# Antibody swaps against GlvR

The antibody Fv studied here covers a mostly helical surface, with aromatic, aliphatic and acidic side chains, on the HTH-type transcriptional regulator GlvR from Thomasclavelia ramosa.

Target sequence: MLINQLDDEIIKNLSQSELYILHYVYDHPDEVIDMSIQELAKAVAFSSATILRFCKKLNFSGFAEFKFALKQQNKEIANLKKPISSMDSITSLYDDID

Starting design: VH: QVQLQQSGAELAKPGASVNLSCKASGYDFDRYSVHWVKQRPGQGLEWIGYIKALFDETSYNQQFKDKATLTADKSSSTAYMQLSRLTYEDSSVYYCARSNLFPILFSSGIDVWGTGTTVTVSS VL: DVLMTQIPLSLPVSLGDQASISCRSSQNLLSYNGNNYLEWYLQKPGQSPKLLIYKGSNRASGVPDRFSGSGSGTDFTLKISRVEAEDLGVYYCFQSLHIPLTFGSGTKLEIK

Modelled complex:
């Protein structure tokens, strides 16, 4: 998973541009999984080379592997937020009480 | 050495505003979030919010969103909190403190705290 | 808001005793990444809070190994194996997963 490959040493080595990419991914995780590297580059106003360097600093071989990890993380987060039963919404009542 | 230097004590009247400062030194201000925490005399800690200066991003405890305004000046490595419409309930020590920009991804806690600024609201 | 309940509120000890502080969260602090977003802070008299433990069980830099954190999900414990005079003060648990971030009410560790 993406999160398991991130620690304080990785964040210390990210450039400001790469921190902006991480911030964008953190805020738009469902959009990024459907983007090409060129589309993400346009969205964050950086080069595809910068995005590739970001992926490699996070110990991915490239953007495709990064997106696969992000997609798996998004699925796990979505499963944690689903109601206990898809036929029963009792969990949504508890979310309101939070 | 990593430090957060907070401005001096404030004495204000009810209805006034105060601006508290928190100057960072010894580290890259843009790589961390700055939190603000309230402590009433002899009482516990309340989280007010944070600011991520690099992104111009703030998050507030709803209890404080109409009381506190968080800003930062990246060029001076200084975070600010304005407290508005002061009441006696705002008399407290206010701490600034830092954590990672991405606390869910890179949690290492709130590792450096300022020395606090005492605000006293008195008529 | 996530309620953080600490027990006890006051813990009188003799120097050299073991101390144990409980913290219960009203919501799960174990995230999808396997980390518990639970921290422990010590505030000594007249001082700012200081980080002791993060992610439920990780000691912060410079924290003696007589401090240990344990637990997962909603129930957490801080233990001090041999209390020293410098350990006296108020201990706060803190959850860093759910906005607003919330502290426990505190546990005052004091001499009998």
């Amino acid at each position: 998973m993406l999160i398991n490959q991130l620690d304080d040493e990785i964040i210390k080595n990210l450039s400001q541009s790469e921190l902006y990419i991480l911030h964008y991914v953190y805020d738009h995780p469902d959009e990024v999984i459907d983007m090409s590297i060129q589309e993400l580059a346009k969205a964050v106003a950086f080069s595809s080379a910068t995005i590739l360097r970001f992926c490699k600093k996070l110990n991915f071989s490239g953007f495709a592997e990064f997106k696969f990890a992000l997609k798996q993380q998004n699925k796990e987060i979505a499963n944690l937020k689903k109601p206990i039963s898809s036929m029963d919404s009792i969990t949504s009542l508890y979310d309101d009480i939070d | 050495q990593v430090q957060l230097q907070q401005s001096g004590a404030e004495l204000a009247k009810p209805g006034a505003s105060v601006n508290l400062s928190c100057k960072a030194s010894g580290y890259d201000f843009d790589r961390y979030s700055v939190h603000w925490v309230k402590q009433r005399p002899g009482q516990g800690l309340e989280w007010i919010g944070y600011i991520k200066a690099l992104f111009d991003e703030t998050s507030y405890n709803q209890q404080f969103k109409d009381k506190a305004t968080l800003t930062a000046d990246k060029s001076s490595s200084t975070a600010y909190m304005q407290l508005s419409r002061l009441t006696y309930e705002d008399s407290s020590v206010y701490y600034c403190a830092r954590s990672n920009l991405f606390p869910i991804l890179f949690s290492s806690g709130i590792d450096v705290w300022g020395t606090g600024t005492t605000v006293t609201v008195s008529s | 808001d996530v309620l953080m309940t600490q027990i006890p509120l006051s813990l009188p000890v003799s120097l050299g005793d073991q101390a144990s502080i409980s913290c219960r969260s009203s919501q799960n602090l174990l995230s999808y990444n396997g980390n518990n977003y639970l921290e422990w802070y010590l505030q000594k008299p007249g001082q700012s809070p200081k980080l002791l433990i993060y992610k439920g069980s990780n000691r912060a830099s410079g924290v003696p190994d007589r401090f240990s954190g344990s637990g997962s999900g909603t129930d957490f414990t801080l233990k001090i194996s041999r209390v020293e005079a410098e350990d006296l003060g108020v201990y706060y648990c803190f959850q860093s997963l759910h906005i607003p971030l919330t502290f426990g009410s505190g546990t005052k560790l004091e001499i009998k």

All structures, and all verdicts on whether a swap helps, harms or maintains binding, are computed rather than measured. Numbering is sequential along each chain. Binder residues are marked heavy-chain or light-chain, and unmarked residues belong to the target.

## Heavy-chain F55P

Problem: In CDR-H2, heavy-chain F55 rests against L19, Y20 and H23. What does proline do here?

Solution: The swap is predicted to be severely damaging, and no reliable pose emerges. Proline probably sacrifices the ring's packing and constrains the loop. The starting design remains the running best.

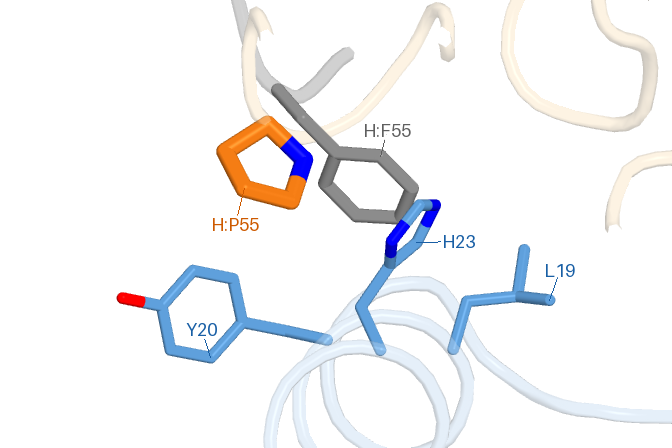
Heavy-chain F55P beside L19, Y20 and H23, with the old side chain gray, the new one orange and target residues blue. These views use one predicted model apiece and draw its polar contacts as dashes; only those that persist from model to model count as bonds in the text.

## Heavy-chain I104K + light-chain S31Y

Problem: Heavy-chain I104 in CDR-H3 contacts Y26, while light-chain S31 in CDR-L1 has no steady partner. How do lysine and tyrosine fare?

Solution: Predicted to be advantageous, this variant becomes the running best. The pose shifts, and the lysine keeps the Y26 packing while adding a backbone hydrogen bond to it. The new tyrosine finds no steady contact, though either swap could be responsible.

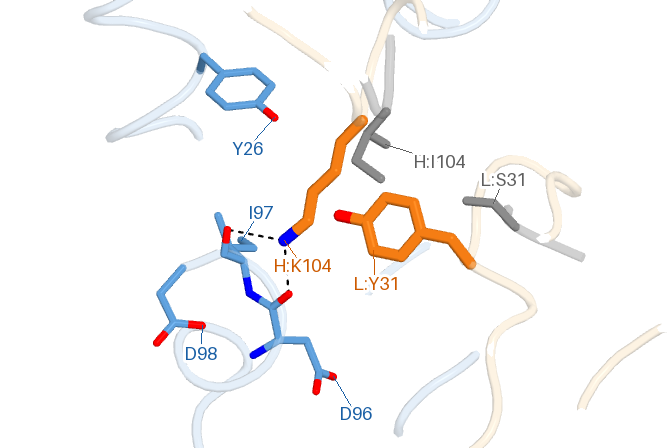
Heavy-chain I104K + light-chain S31Y, with Y26, D96, I97 and D98.

## Heavy-chain F102M + F106V

Problem: In CDR-H3, heavy-chain F102 covers L22, H23 and Y26, and heavy-chain F106 covers L6, D7, D8 and I11. What happens without their rings?

Solution: The pair is predicted to be very damaging, leaving the binder's placement uncertain. Flexible methionine and small valine may fill these patches poorly.

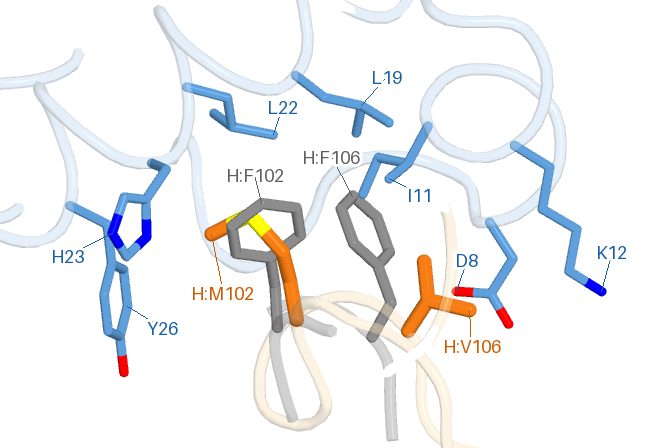
Heavy-chain F102M + F106V near D8, I11, L22, H23 and Y26.

## Heavy-chain R31N + N100P + K104I

Problem: Heavy-chain R31 in CDR-H1 hydrogen-bonds to the L14 backbone and touches L19. Heavy-chain N100 now lacks a steady contact, and heavy-chain K104 engages Y26. What follows from swapping all three?

Solution: The predicted effect is severely damaging, with no dependable pose. Asparagine may lack arginine's reach, and proline may distort CDR-H3.

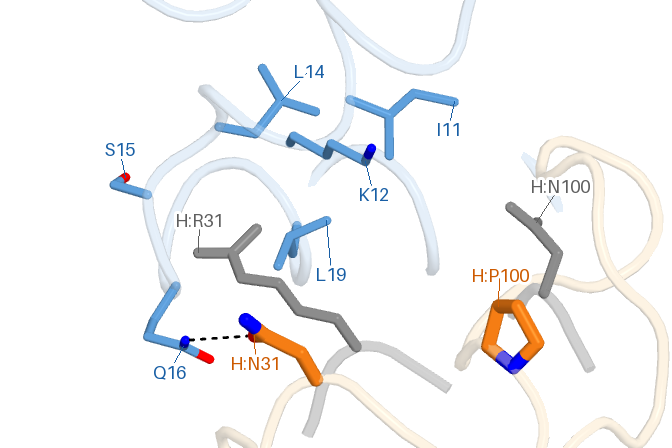
Heavy-chain R31N + N100P, with I11, L14 and L19.

## Light-chain Y37L

Problem: Light-chain Y37 in CDR-L1 makes no lasting target contact. Does leucine matter here?

Solution: It is predicted to be damaging. Leucine makes no lasting contact either, so the contacts do not explain the result.

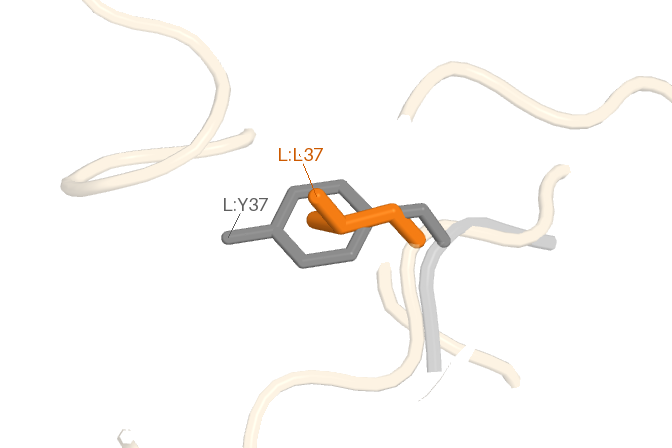
Light-chain Y37L, with no target residue close enough to draw.

## Light-chain N33V

Problem: Light-chain N33 in CDR-L1 lies against N4. How does valine compare?

Solution: Valine is predicted to be advantageous and joins the running best. In a shifted pose it meets E76, perhaps suiting that side chain's nonpolar stem. Heavy-chain L105 loses its contact with N4, as does light-chain Y32 with L80.

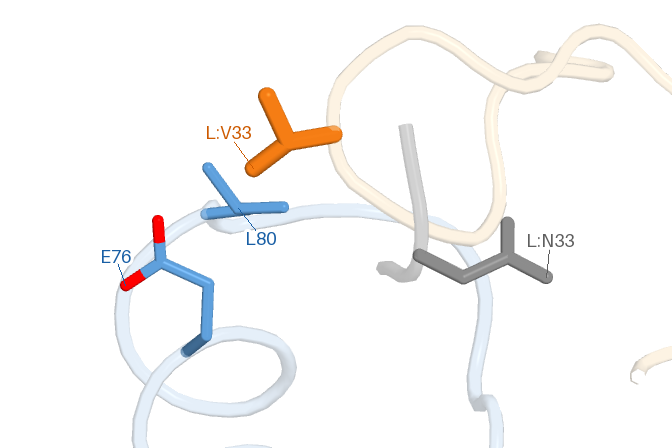
Light-chain N33V near E76 and L80, with the old binder laid onto the new pose.

## Heavy-chain E57A + F102L

Problem: Heavy-chain E57 in CDR-H2 hydrogen-bonds to H23 but sits near the like-charged D27. Heavy-chain F102 spans L22, H23 and Y26. What do smaller side chains bring?

Solution: They are predicted to be damaging. In a different pose, alanine only grazes H23 and leucine retains just Y26. These losses probably outweigh any relief from repulsion.

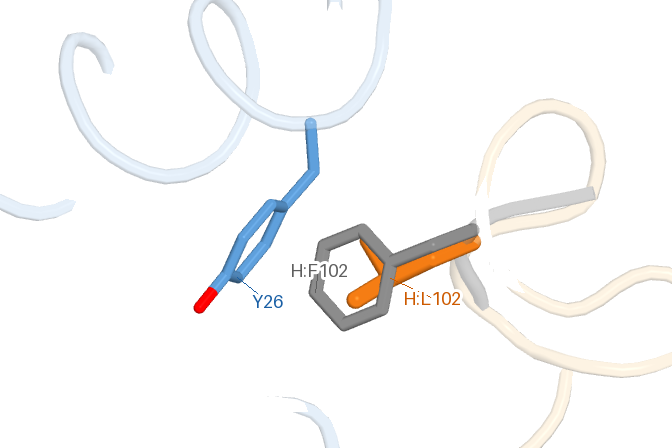
Heavy-chain F102L beside Y26, with the old binder laid onto the new pose.

## Heavy-chain P103V

Problem: Heavy-chain P103 in CDR-H3 merely brushes Y26. What does valine change?

Solution: The prediction is a damaging swap. Valine also brushes Y26, but the pose shifts and light-chain contacts rearrange, with light-chain V33 leaving E76. Proline may serve to shape the loop.

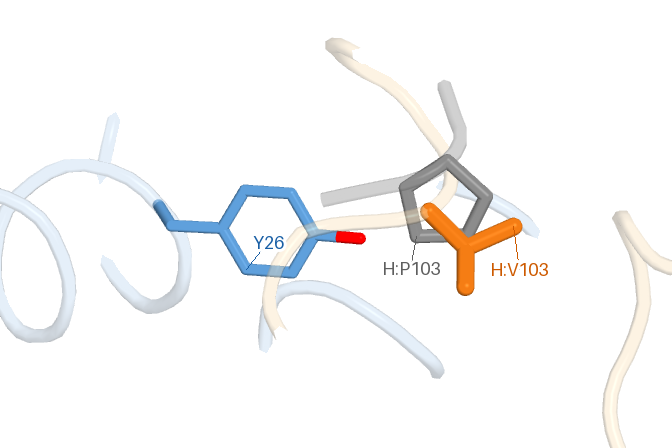
Heavy-chain P103V beside Y26.

## Heavy-chain L54Q + light-chain Y31E

Problem: Heavy-chain L54 in CDR-H2 nestles among Q16, L19 and Y20, with a backbone hydrogen bond to Y20. Light-chain Y31 skims I77 and L80. How do more polar residues fare?

Solution: This variant is predicted to be strongly damaging. The pose shifts, and glutamine hydrogen-bonds to Q16 but keeps its packing only with L19. Glutamate grazes N4 and L80. Lost hydrophobic coverage is a plausible cause.

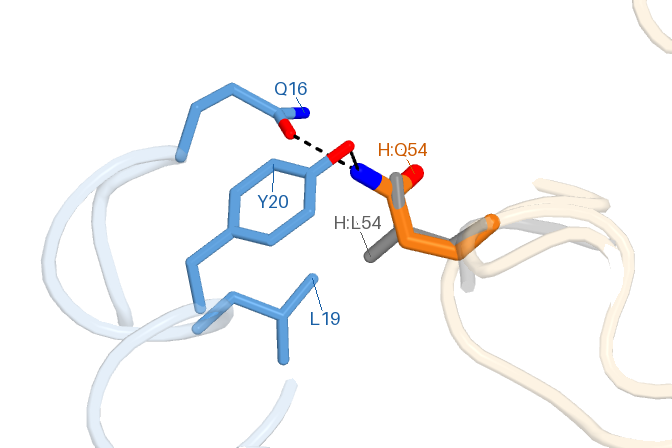
Heavy-chain L54Q near Q16, L19 and Y20, with the old binder laid onto the new pose.

## Heavy-chain D30L + F106H + light-chain Y32S

Problem: Heavy-chain D30 in CDR-H1 grazes Q16, and heavy-chain F106 contacts L6, D7 and I11. Light-chain Y32 touches I3, Q73 and I77, hydrogen-bonding to Q73. What is the net effect of these swaps?

Solution: Together they are predicted to be advantageous, and all carry forward. Histidine sits against D7, D8 and I11 and hydrogen-bonds to D8, while leucine and serine make only glancing contacts. Heavy-chain R31 and light-chain V33 each gain a hydrogen bond. A polar ring may suit this acidic patch, though its contribution is not isolated.

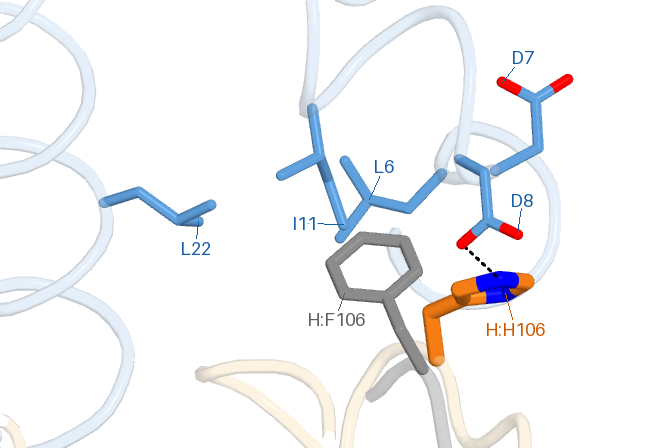
Heavy-chain F106H among L6, D7, D8 and I11.

## Heavy-chain P103V + light-chain V33R

Problem: Heavy-chain P103 skims Y26, and light-chain V33 holds E76 through packing and a backbone hydrogen bond. How does this pair of swaps fare?

Solution: It is predicted to be damaging. Valine still skims Y26, and arginine touches E76 without the hydrogen bond. That loss, or a looser CDR-H3, could be responsible.

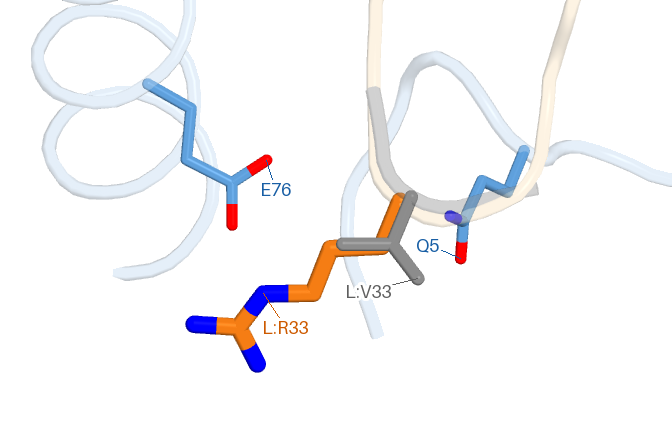
Light-chain V33R near Q5 and E76, with the old binder laid onto the new pose.

## Heavy-chain P103V

Problem: With heavy-chain P103 lightly touching Y26 in the running best, what does valine alone do?

Solution: Again the swap is predicted to be damaging. The light contact persists, but heavy-chain L105 trades L6 for I3, consistent with altered loop shape. The previous variant's setback therefore need not come from arginine.

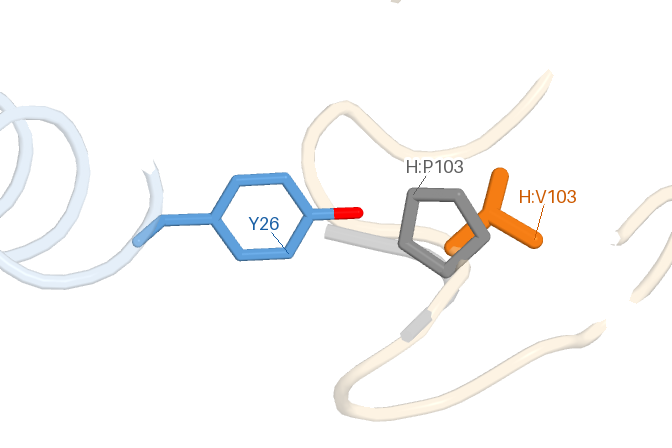
Heavy-chain P103V next to Y26.

## Heavy-chain F102L + L105F

Problem: Heavy-chain F102 meets L22, H23 and Y26, and heavy-chain L105 meets L2, L6, L22 and Y26. What if they exchange side chains?

Solution: The exchange is predicted to be highly damaging. Leucine keeps all three partners, and phenylalanine reaches I3, L6, L22, V25 and Y26. However, the pose shifts and heavy-chain K104 loses its hydrogen bond to Y26. With new hydrogen bonds forming elsewhere, the contacts hardly explain so large a drop.

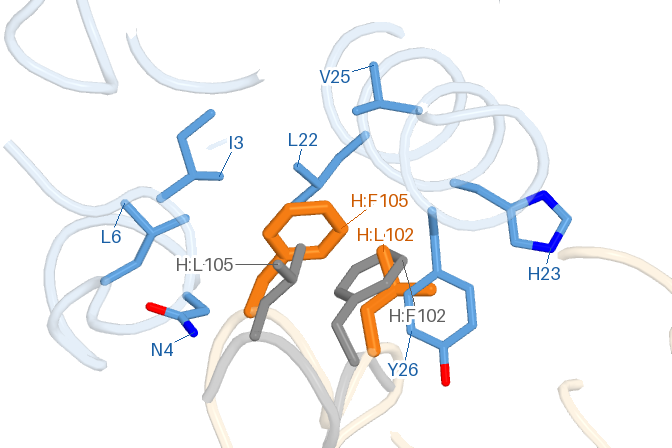
Heavy-chain F102L + L105F among I3, L6, L22, H23, V25 and Y26.

## Heavy-chain R31Y + F55L + light-chain L30F

Problem: Heavy-chain R31 hydrogen-bonds to the backbone of I11, K12 and L14. Heavy-chain F55 covers L19, Y20 and H23, and light-chain L30 touches L80. How do the replacements compare?

Solution: They are predicted to be severely damaging, and no trustworthy pose results. Tyrosine probably cannot reproduce arginine's spread of hydrogen bonds, although the other swaps may share the blame.

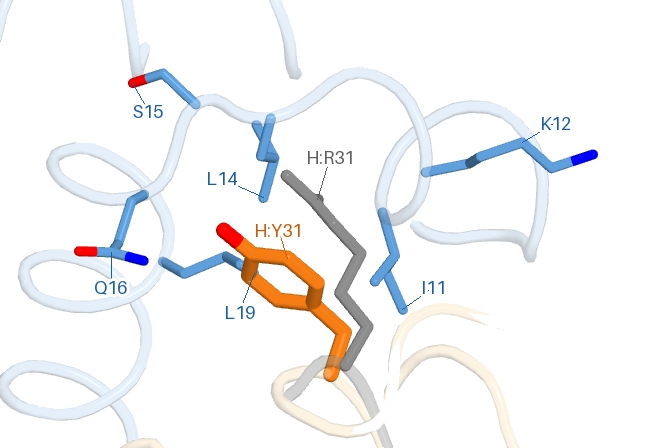
Heavy-chain R31Y near I11, K12 and L14, with the variant laid onto the earlier design's pose.

## Heavy-chain S108R + light-chain V33R + Y37L

Problem: Heavy-chain S108 in CDR-H3 grazes D8, light-chain V33 holds E76, and light-chain Y37 has no steady partner. What do two arginines and a leucine do?

Solution: The trio is predicted to be advantageous and enters the running best. Heavy-chain R108 forms a salt bridge with D8, and light-chain R33 forms one with E76 while keeping the backbone hydrogen bond. Charge pairing is the likely reason, since the leucine has no steady contact and is unfavorable alone in an earlier design.

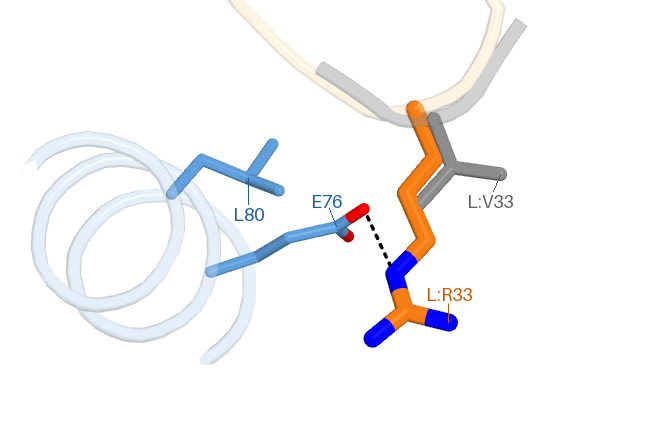
Light-chain V33R beside E76 and L80.

## Heavy-chain R108S + light-chain R33N

Problem: Heavy-chain R108 pairs with D8, and light-chain R33 with E76. What happens when the starting residues return?

Solution: The reversal is predicted to be very damaging. Both salt bridges vanish, asparagine turns to N4, and the shifted pose loosens the hold on Y26. This supports charge pairing without separating the two arginines.

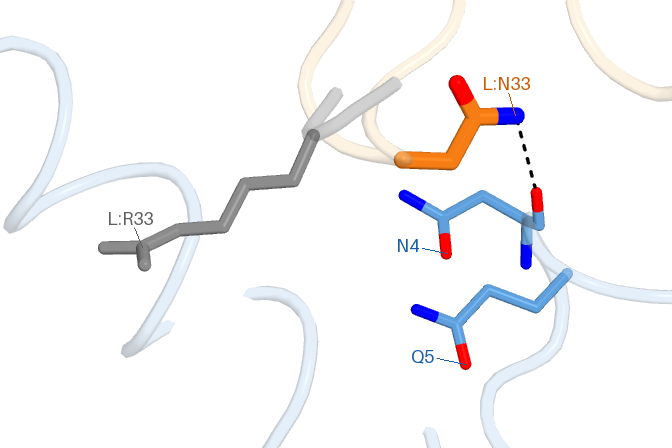
Light-chain R33N near N4 and Q5, with the old binder laid onto the new pose.

## The overall best design

The best design carries heavy-chain D30L + I104K + F106H + S108R and light-chain S31Y + Y32S + N33R + Y37L. Together these are predicted to be highly advantageous over the start, with a confidently modelled interface.

Final design: VH: QVQLQQSGAELAKPGASVNLSCKASGYDFLRYSVHWVKQRPGQGLEWIGYIKALFDETSYNQQFKDKATLTADKSSSTAYMQLSRLTYEDSSVYYCARSNLFPKLHSRGIDVWGTGTTVTVSS VL: DVLMTQIPLSLPVSLGDQASISCRSSQNLLYSRGNNLLEWYLQKPGQSPKLLIYKGSNRASGVPDRFSGSGSGTDFTLKISRVEAEDLGVYYCFQSLHIPLTFGSGTKLEIK

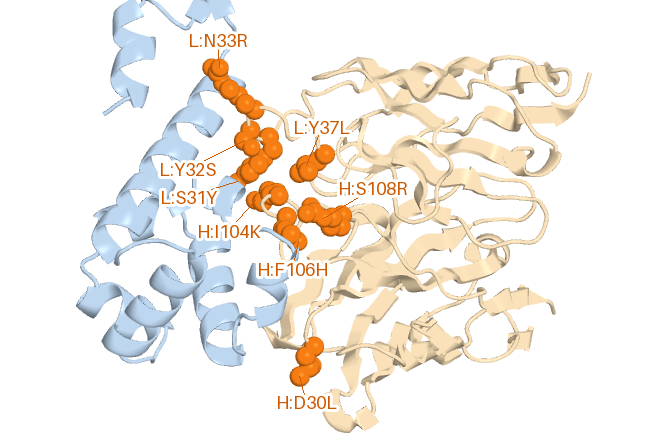
The final complex, with the target pale blue, the binder pale orange and side chains that differ from the start as orange spheres.

## What GlvR wants from a binder

The predictions favor hydrophobic coverage of the helix spanning Q16 to Y26, supplied by heavy-chain L54 and the rings of heavy-chain F55 and F102, with heavy-chain K104 and L105 against Y26. Around this core, they favor heavy-chain R31 reaching the target backbone, heavy-chain E57 bonding to H23, heavy-chain H106 and R108 facing D8, and light-chain R33 facing E76. Most of these preferences are inferred from combined swaps.

They disfavor proline at heavy-chain position 55 and valine in place of heavy-chain P103, despite that proline's slight contact. They also disfavor combinations that remove or relocate the core rings, make heavy-chain position 54 polar, or strip away the interface arginines.